# Sequence edits in a minibinder against a Bet v I/Major latex protein

The target was a Bet v I/Major latex protein domain-containing protein from Asteraceae.

Target sequence: MANVSSWELEIKSSIAASKVFNEFILKFFEFLAQNVIPKEFGITFTTLEGDGGVGSIKLMSFLDDQFPSVKYKVKGIDLENFTYNLAMIKEENGNEYESTLSEMKVISSTDGGCVFKQKNIDFEAISEDEIETQKEQLAQYFEVFEAIVIQEDSTDS

Starting binder sequence: MIIFNFFPDDEEELIRMQLFILKMILYILLKIAWGSDNDDLIEKLFEKLEKRADKRIKKIKKEK

In silico complex, binder last:
Amino acid sequence: MANVSSWELEIKSSIAASKVFNEFILKFFEFLAQNVIPKEFGITFTTLEGDGGVGSIKLMSFLDDQFPSVKYKVKGIDLENFTYNLAMIKEENGNEYESTLSEMKVISSTDGGCVFKQKNIDFEAISEDEIETQKEQLAQYFEVFEAIVIQEDSTDS
Amino acid sequence: MIIFNFFPDDEEELIRMQLFILKMILYILLKIAWGSDNDDLIEKLFEKLEKRADKRIKKIKKEK
């Protein structure tokens, strides 16, 4: 496939695998809505179909109609092995298609932490510079999540 | 070492931190979802979010 791009990222963390899977991956949008997004910012999250399980369609909307919404579909969940797969959905001339597949996995480490893994497959080729930017931003976001979890543990003494 | 006050008590600092985190997260999502040809649209969204944050901060300062 000449027009396919992919990238992978692995991050080692001291946070337990179940916490990363449940809070960083499964509850990603609840986390954003509760901790990061003031209501004045006009960003909303809607489940269009399903209950959050496989086959569910989710939507993120911004401010007003000049900004396209982001739609995605839950492609896979394995609660025992900590995997979660999403597809970004684009619409072109009334036809929907899956433009990007994100495959996420969390693996427990013997020391009590974990390794977070993500693989992205883009069916519309992207440049190496964009790949590196996406990887850097995901890593930075993961660091923010870690800092929040660590601060919560410190204040709950 | 880990920052103990990641979410600061000061409302202005909190709003600025939330905006920073939000822009970082949205940049990844929107580059994937909107594609590389829409950097101008991403920047326009970020400008509007910054203006909303600035309005909120001004309200907080006036109420003091």

All structures and binding outcomes described here were predicted by computation, not measured.

## N5S and A33D

In the starting binder, loop residue Asn5 grazed target Gln151, and Ala33 in helix 1 packed against target Val70. On this prediction, N5S with A33D would weaken binding, so the starting design remained the running best. The mutant had no reliable pose. A charge placed against valine was a plausible cause, since burying a carboxylate is costly.

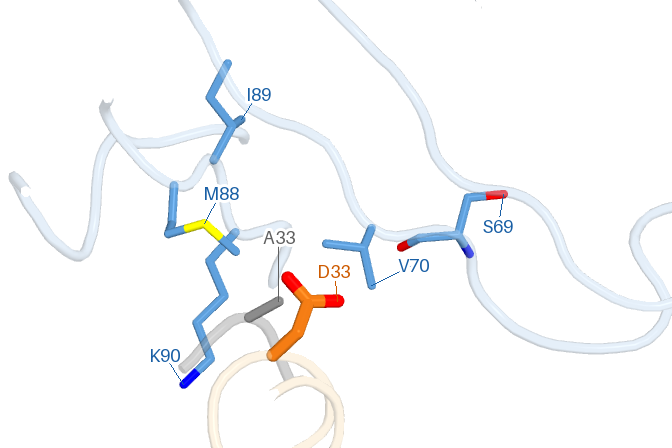
A33D near target Val70, Met88 and Lys90, with the old side chain gray, the new one orange and target residues blue. Only one of the repeated predictions is pictured each time, with dashes for its possible hydrogen bonds; the description keeps to bonds found in a majority of the models.

## M24F, A33L and K48A

Binder Met24 lay against target Gln140 and Val144, Ala33 against target Val70, and Lys48 in helix 2 against target Phe67. In this mutant, the predicted interaction was greatly weakened. No dependable pose emerged, although the two larger side chains may have crowded helix 1 against the target.

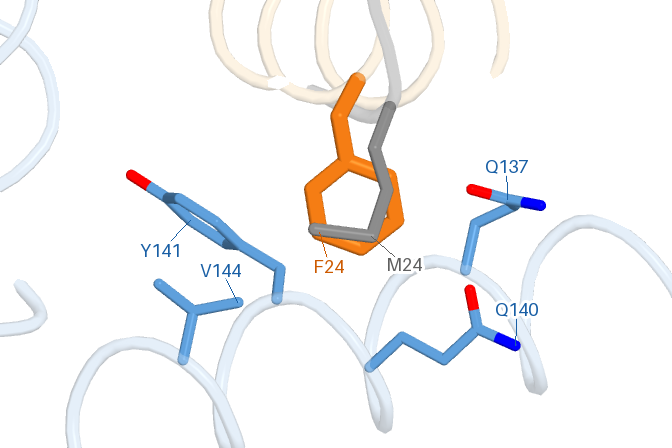
M24F beside target Gln137, Gln140, Tyr141 and Val144.

## G35A, L41V and L45D

The binder's loop residue Gly35 brushed target Lys90. In helix 2, Leu41 covered target Phe67 and Pro68, and Leu45 covered target Phe62 and Phe67. This mutant was predicted to perform far worse than the running best. Its placement was uncertain, but aspartate seemed a poor replacement for a leucine facing aromatic rings.

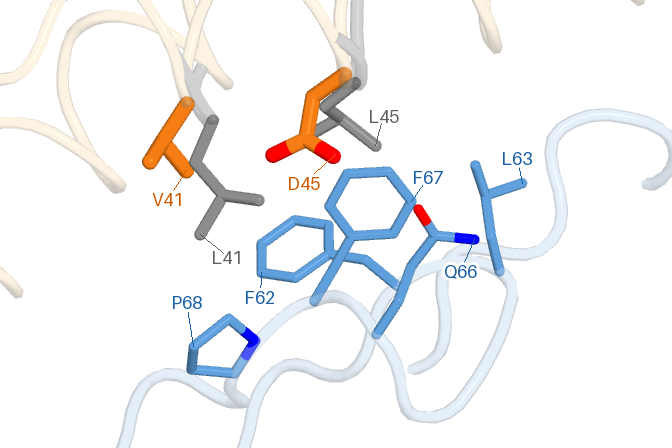
L41V and L45D, overlaid on the earlier pose, near target Phe62, Phe67 and Pro68.

## F6P, I21V and K48E

Binder Phe6 packed against target Val144, Ala147, Ile148 and Gln151, also forming a backbone hydrogen bond to Gln151. Binder Ile21 touched target Val36 and Val144, and Lys48 touched target Phe67. The mutant was predicted to engage the target about as strongly as the running best and was not retained. Pro6 only grazed target Gln151 and Val21 had no steady partner, while Glu48 lay against target Leu63 and Phe67. The lost contacts were apparently dispensable or offset.

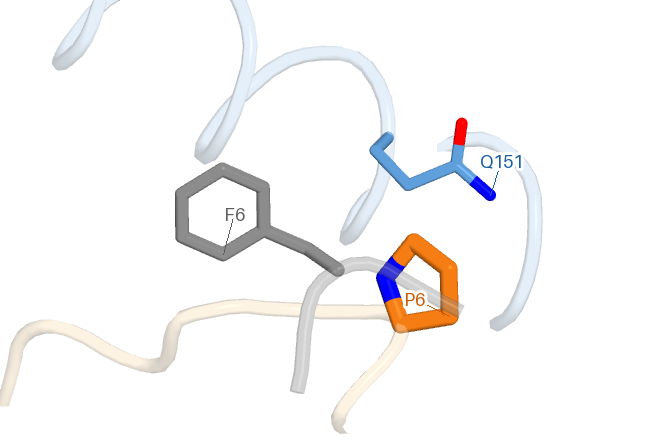
F6P near target Gln151, with the old binder overlaid on the new pose.

## F6T, L19R and K31H

Binder Phe6 rested on the target helix bearing Ile148, Leu19 packed against target Phe41, and Lys31 formed a salt bridge with target Glu130. After these edits, the binder was expected to bind far more loosely. No pose was trustworthy. Arginine may have suited the aromatic patch poorly, and histidine, being shorter and mostly neutral, would hardly replace lysine's charge.

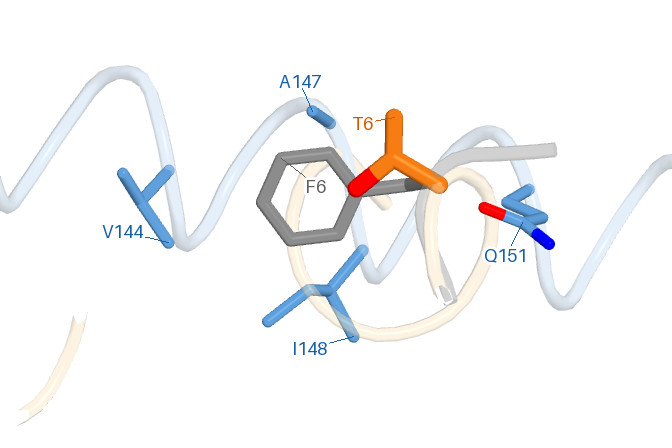
F6T, overlaid on the earlier pose, near target Val144, Ala147, Ile148 and Gln151.

## M1S, I28M and L29I

Binder Met1 had no steady target contact. In helix 1, Ile28 met target Gln137 and Leu138, and Leu29 met target Phe28. The edits made the modelled binder stickier toward the target, and this mutant became the running best. Ser1 remained free, Met28 kept the same partners, and Ile29 additionally reached target Val70. Binder Lys44 lost its hydrogen bond to target Gln66. A better hydrophobic fit probably helped, although no edit was tested alone.

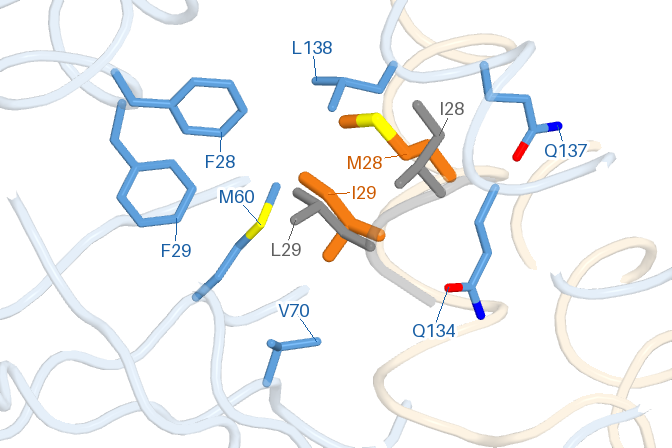
I28M and L29I among target Phe28, Val70, Gln137 and Leu138.

## L49A, R52M and R56P

In binder helix 2, Leu49 packed against target Phe41 and Ile43. Arg52 lay on target Phe41 and Leu63 and hydrogen-bonded to the backbone of target Glu40, whose side chain paired with binder Arg56. On this prediction, the edits would make binding much weaker. No reliable pose remained. Reduced packing, lost polar bonds and a helix-breaking proline could each have contributed.

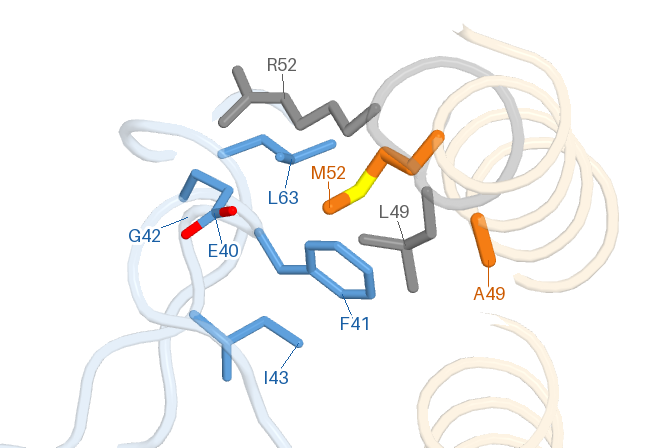
R52M and L49A, overlaid on the earlier pose, near target Glu40, Phe41, Ile43 and Leu63.

## L30S and L49P

Binder Leu30 touched target Phe62, and Leu49 touched target Phe41 and Ile43. With both replaced, the computed interaction was greatly weakened. The binder could not be placed with confidence. Serine offered little nonpolar surface, and proline probably distorted helix 2.

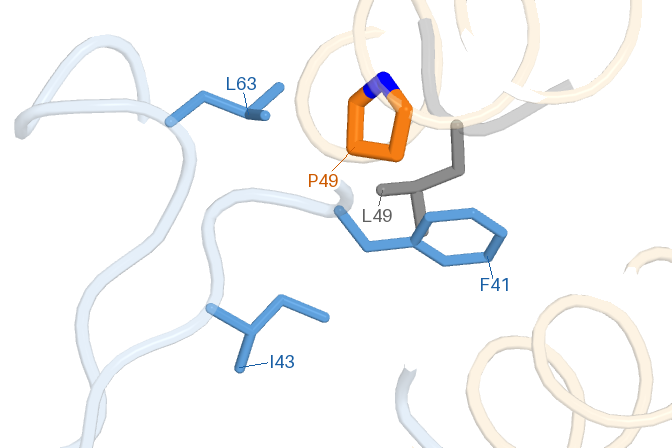
L49P, overlaid on the earlier pose, near target Phe41, Ile43 and Leu63.

## I21V and I32Q

Binder Ile21 contacted target Val36 and Val144, while Ile32, near the end of helix 1, contacted target Met88, Thr100 and Gln134. This mutant was predicted to outperform the running best and replaced it. Val21 kept its partners and added target Tyr141. Gln32 still packed against target Met88, and it hydrogen-bonded to target Gln134 and, through a backbone bond, to Lys90. Glutamine probably suited this partly polar site, compensating for the loss of binder Lys31's salt bridge, though Val21 may also have helped.

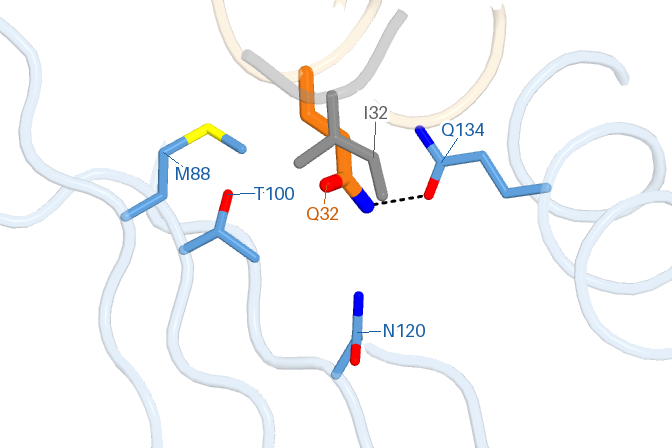
I32Q among target Met88, Thr100, Asn120 and Gln134.

## L41F and R56Q

Binder Leu41 covered target Phe67 and Pro68, and Arg56 formed a salt bridge with target Glu40. The mutant was predicted to engage the target less strongly than the running best. The new binder Phe41 barely reached target Phe67, and Gln56 touched target Glu40 without charge pairing. The rigid ring may have fitted this target loop less well than leucine.

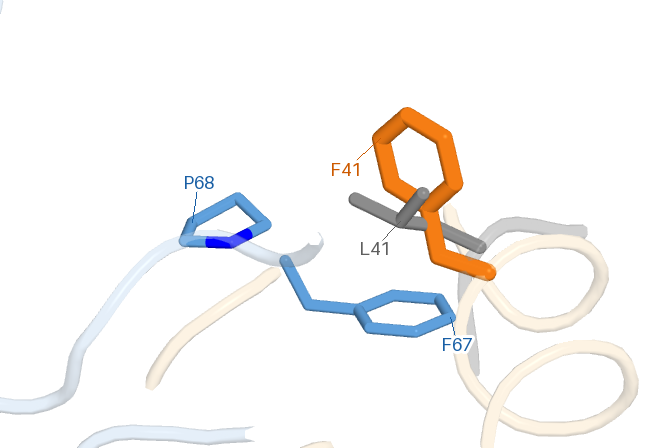
L41F beside target Phe67 and Pro68.

## N5Y, F7M and L49V

In the binder, Asn5 had no steady partner, Phe7 touched target Ile148, and Leu49 touched target Phe41 and Ile43. After these edits, the binder was expected to bind much as before, and the running best stood. Tyr5 remained free, Met7 met target Gln151, and Val49 retained only target Phe41. New packing of binder Ile3 on target Val144 and binder Ile15 on target Phe41 may have balanced the losses.

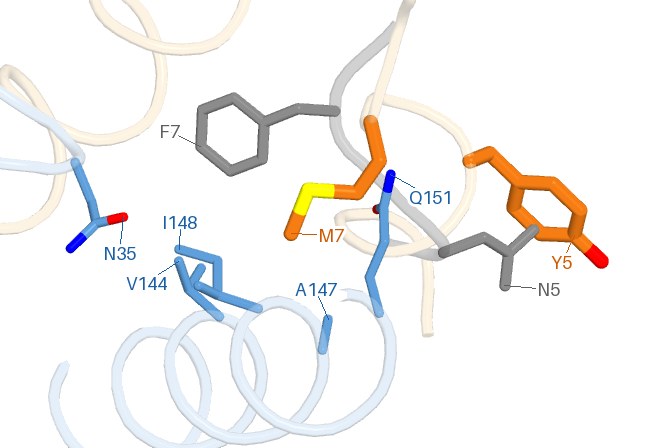
F7M and N5Y near target Asn35, Ile148 and Gln151.

## L26A and Y27F

In binder helix 1, Leu26 packed against target Phe62 and Tyr27 against target Thr133. The edits left the modelled binder far less sticky toward the target. Ala26 made no steady contact, Phe27 moved to target Gln137, and binder Lys31 left target Glu130. A cavity at position 26 or the missing tyrosine hydroxyl could have been responsible.

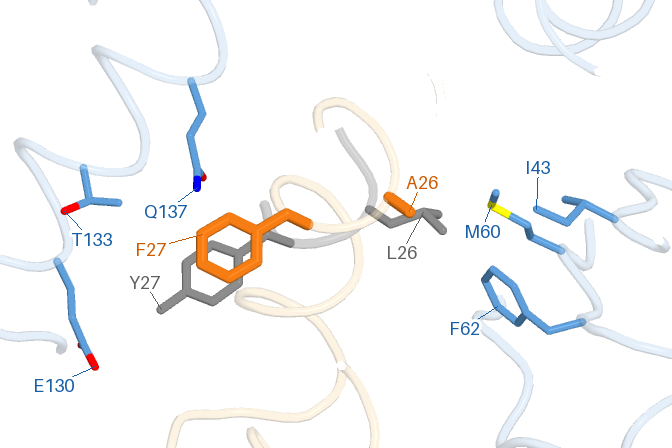
Y27F and L26A near target Phe62, Glu130, Thr133 and Gln137.

## Q18R, K31N and L49H

Binder Gln18 hydrogen-bonded to the backbone of target Asn35 and packed against target Val36 and Pro38. Binder Lys31 touched target Glu130, and Leu49 touched target Phe41 and Ile43. On this prediction, the edits would weaken binding considerably. Arg18 had no steady partner, Asn31 grazed target Gln137, and His49 kept only target Phe41. Loosening both helices at once, including the hydrogen bond from position 18, probably explained the result.

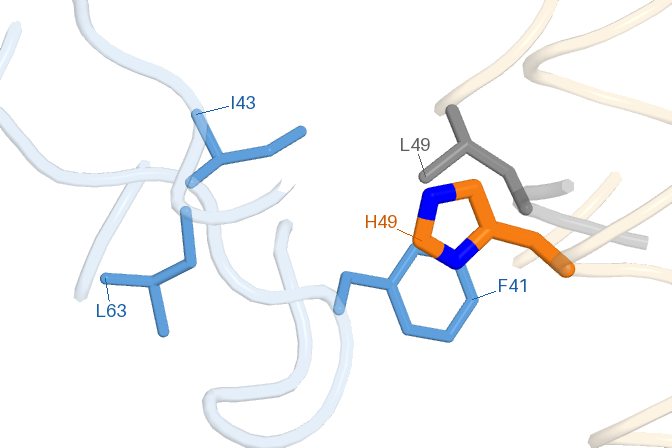
L49H beside target Phe41, Ile43 and Leu63.

## L22A, M24S and L45F

Binder Leu22 contacted target Ile37, Phe41 and Ile43; Met24 contacted target Gln137, Gln140 and Tyr141; and Leu45 contacted target Phe62, Leu63 and Phe67. The predicted interaction was roughly preserved, and the mutant was not carried forward. Ala22 touched only target Phe41, Ser24 hydrogen-bonded to target Gln140, and Phe45 reached target Ile43 while keeping Phe62 and Phe67. The ring may have filled space vacated at position 22.

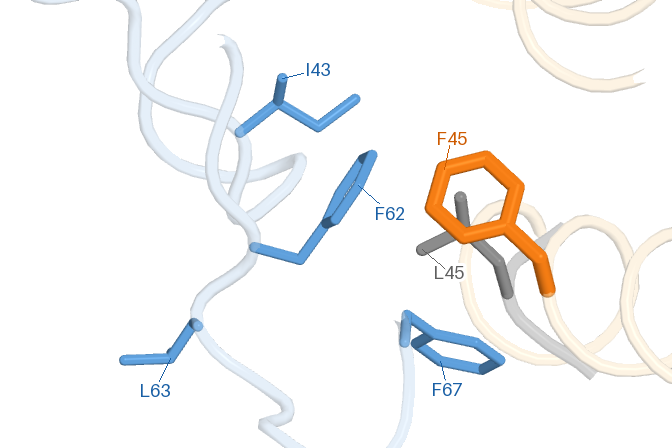
L45F among target Ile43, Phe62, Leu63 and Phe67.

## Q18L, L22F and L49V

Binder Gln18 bonded to the backbone of target Asn35, while Leu22 and Leu49 shared target Phe41 and Ile43. This mutant was predicted to perform far worse than the running best. Leu18 kept only target Val36, Phe22 retained the old partners, and Val49 lost target Ile43. Binder Leu19, Leu26 and Leu30 also lost their packing. Since L49V had been tolerated earlier, the missing hydrogen bond or added bulk at position 22 seemed likelier causes.

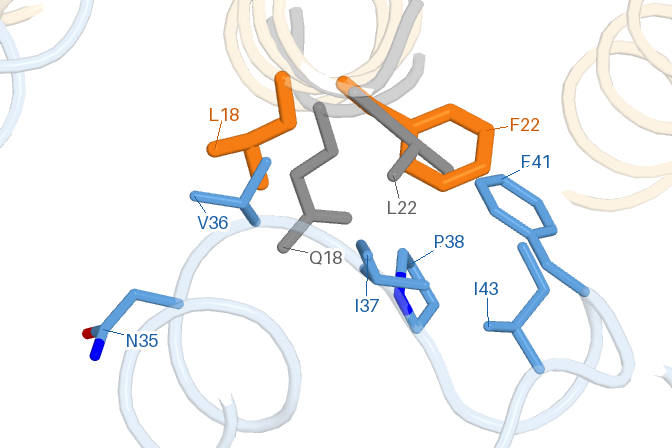
L22F and Q18L near target Asn35, Val36, Ile37, Phe41 and Ile43.

## F6P, L22A and R56L

Binder Phe6 by now only grazed target Gln151. Leu22 packed against target Ile37, Phe41 and Ile43, and Arg56 paired with target Glu40. The mutant was predicted to engage the target more strongly and became the running best. Pro6 packed against target Ala147, Ile148 and Gln151, Ala22 against target Ile37, and Leu56 against target Glu40. Binder Ile15 gained target Phe41, and binder Lys31 regained its salt bridge. F6P and L22A had each appeared in neutral mutants, so the benefit may have depended on context or on R56L.

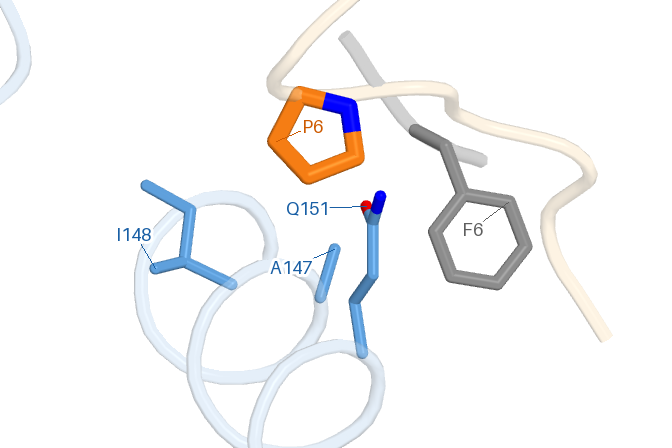
F6P beside target Ala147, Ile148 and Gln151.

## R52M and A53E

Binder Arg52 bonded to the backbone of target Glu40 and lay on target Phe41 and Leu63, while Ala53 also touched target Phe41. After these edits, the binder was expected to bind more loosely. Met52 kept only target Phe41, which Glu53 scarcely reached. Methionine could not supply the hydrogen bond, and glutamate may have been repelled by target Glu40.

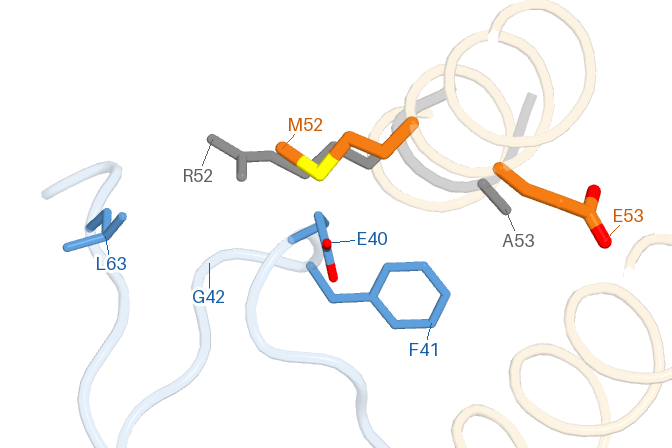
R52M and A53E near target Glu40, Phe41 and Leu63.

## P6M, Q32T and L49R

Binder Pro6 rested on target Ala147, Ile148 and Gln151, Gln32 bonded to target Gln134 and Lys90, and Leu49 covered target Phe41 and Ile43. The edits made the modelled binder far less sticky toward the target. The pose shifted: Met6 met target Val144, Ala147 and Ile148, Thr32 lost target Gln134, and Arg49 exchanged target Ile43 for Glu40. Binder Gln18 also lost its hydrogen bond. Threonine was probably too short, and arginine ill suited to a hydrophobic patch.

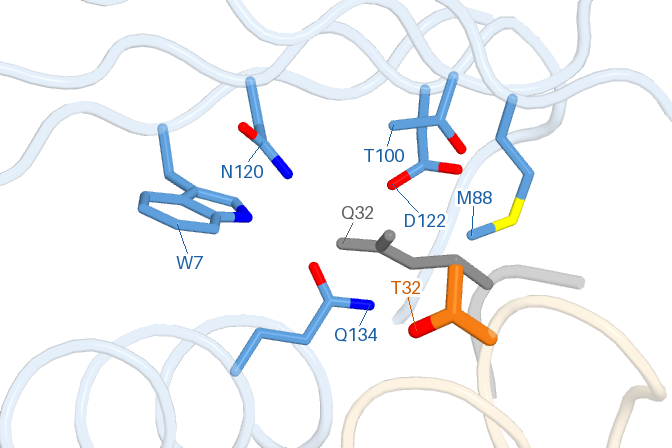
Q32T near target Met88, Thr100, Asn120 and Gln134.

## The resulting design and the target's preferences

The best design carried M1S, F6P, I21V, L22A, I28M, L29I, I32Q and R56L. It had a confidently modelled interface and was predicted to bind far better than the starting binder.

Final binder sequence: SIIFNPFPDDEEELIRMQLFVAKMILYMILKQAWGSDNDDLIEKLFEKLEKRADKLIKKIKKEK

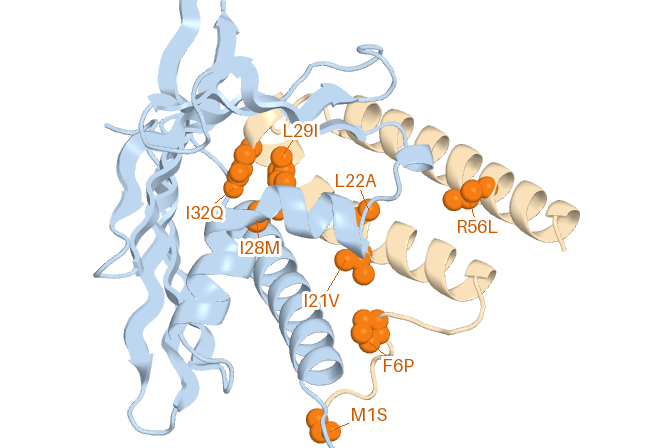
The final complex, with the target pale blue, the binder pale orange and side chains that differ from the start as orange spheres.

Because edits came in groups, preferences at single positions remained inferences. The predictions favored a largely hydrophobic helix 1, with binder Val21, Ile25, Met28 and Ile29 against target Val36, Phe28, Leu138 and Val70, respectively, and small side chains at positions 22 and 33. Binder Trp34, Leu41 and Leu45 covered the target patch formed by Phe62, Phe67 and Pro68, while Leu19, Leu49 and Ala53 surrounded target Phe41. Proline suited binder loop position 6, beside target Ile148.

Polar side chains were favored where they had a defined partner: binder Gln18 and Arg52 with the backbone of target Asn35 and Glu40, Gln32 with target Gln134, and Tyr27 and Lys31 with target Glu130. The salt bridge from binder position 56 was dispensable. The predictions argued against removing the other polar anchors, placing charges at binder positions 19, 33, 45, 49 or 53, shortening Leu26 or Leu30, putting phenylalanine at positions 22 or 41, and introducing proline into helix 2.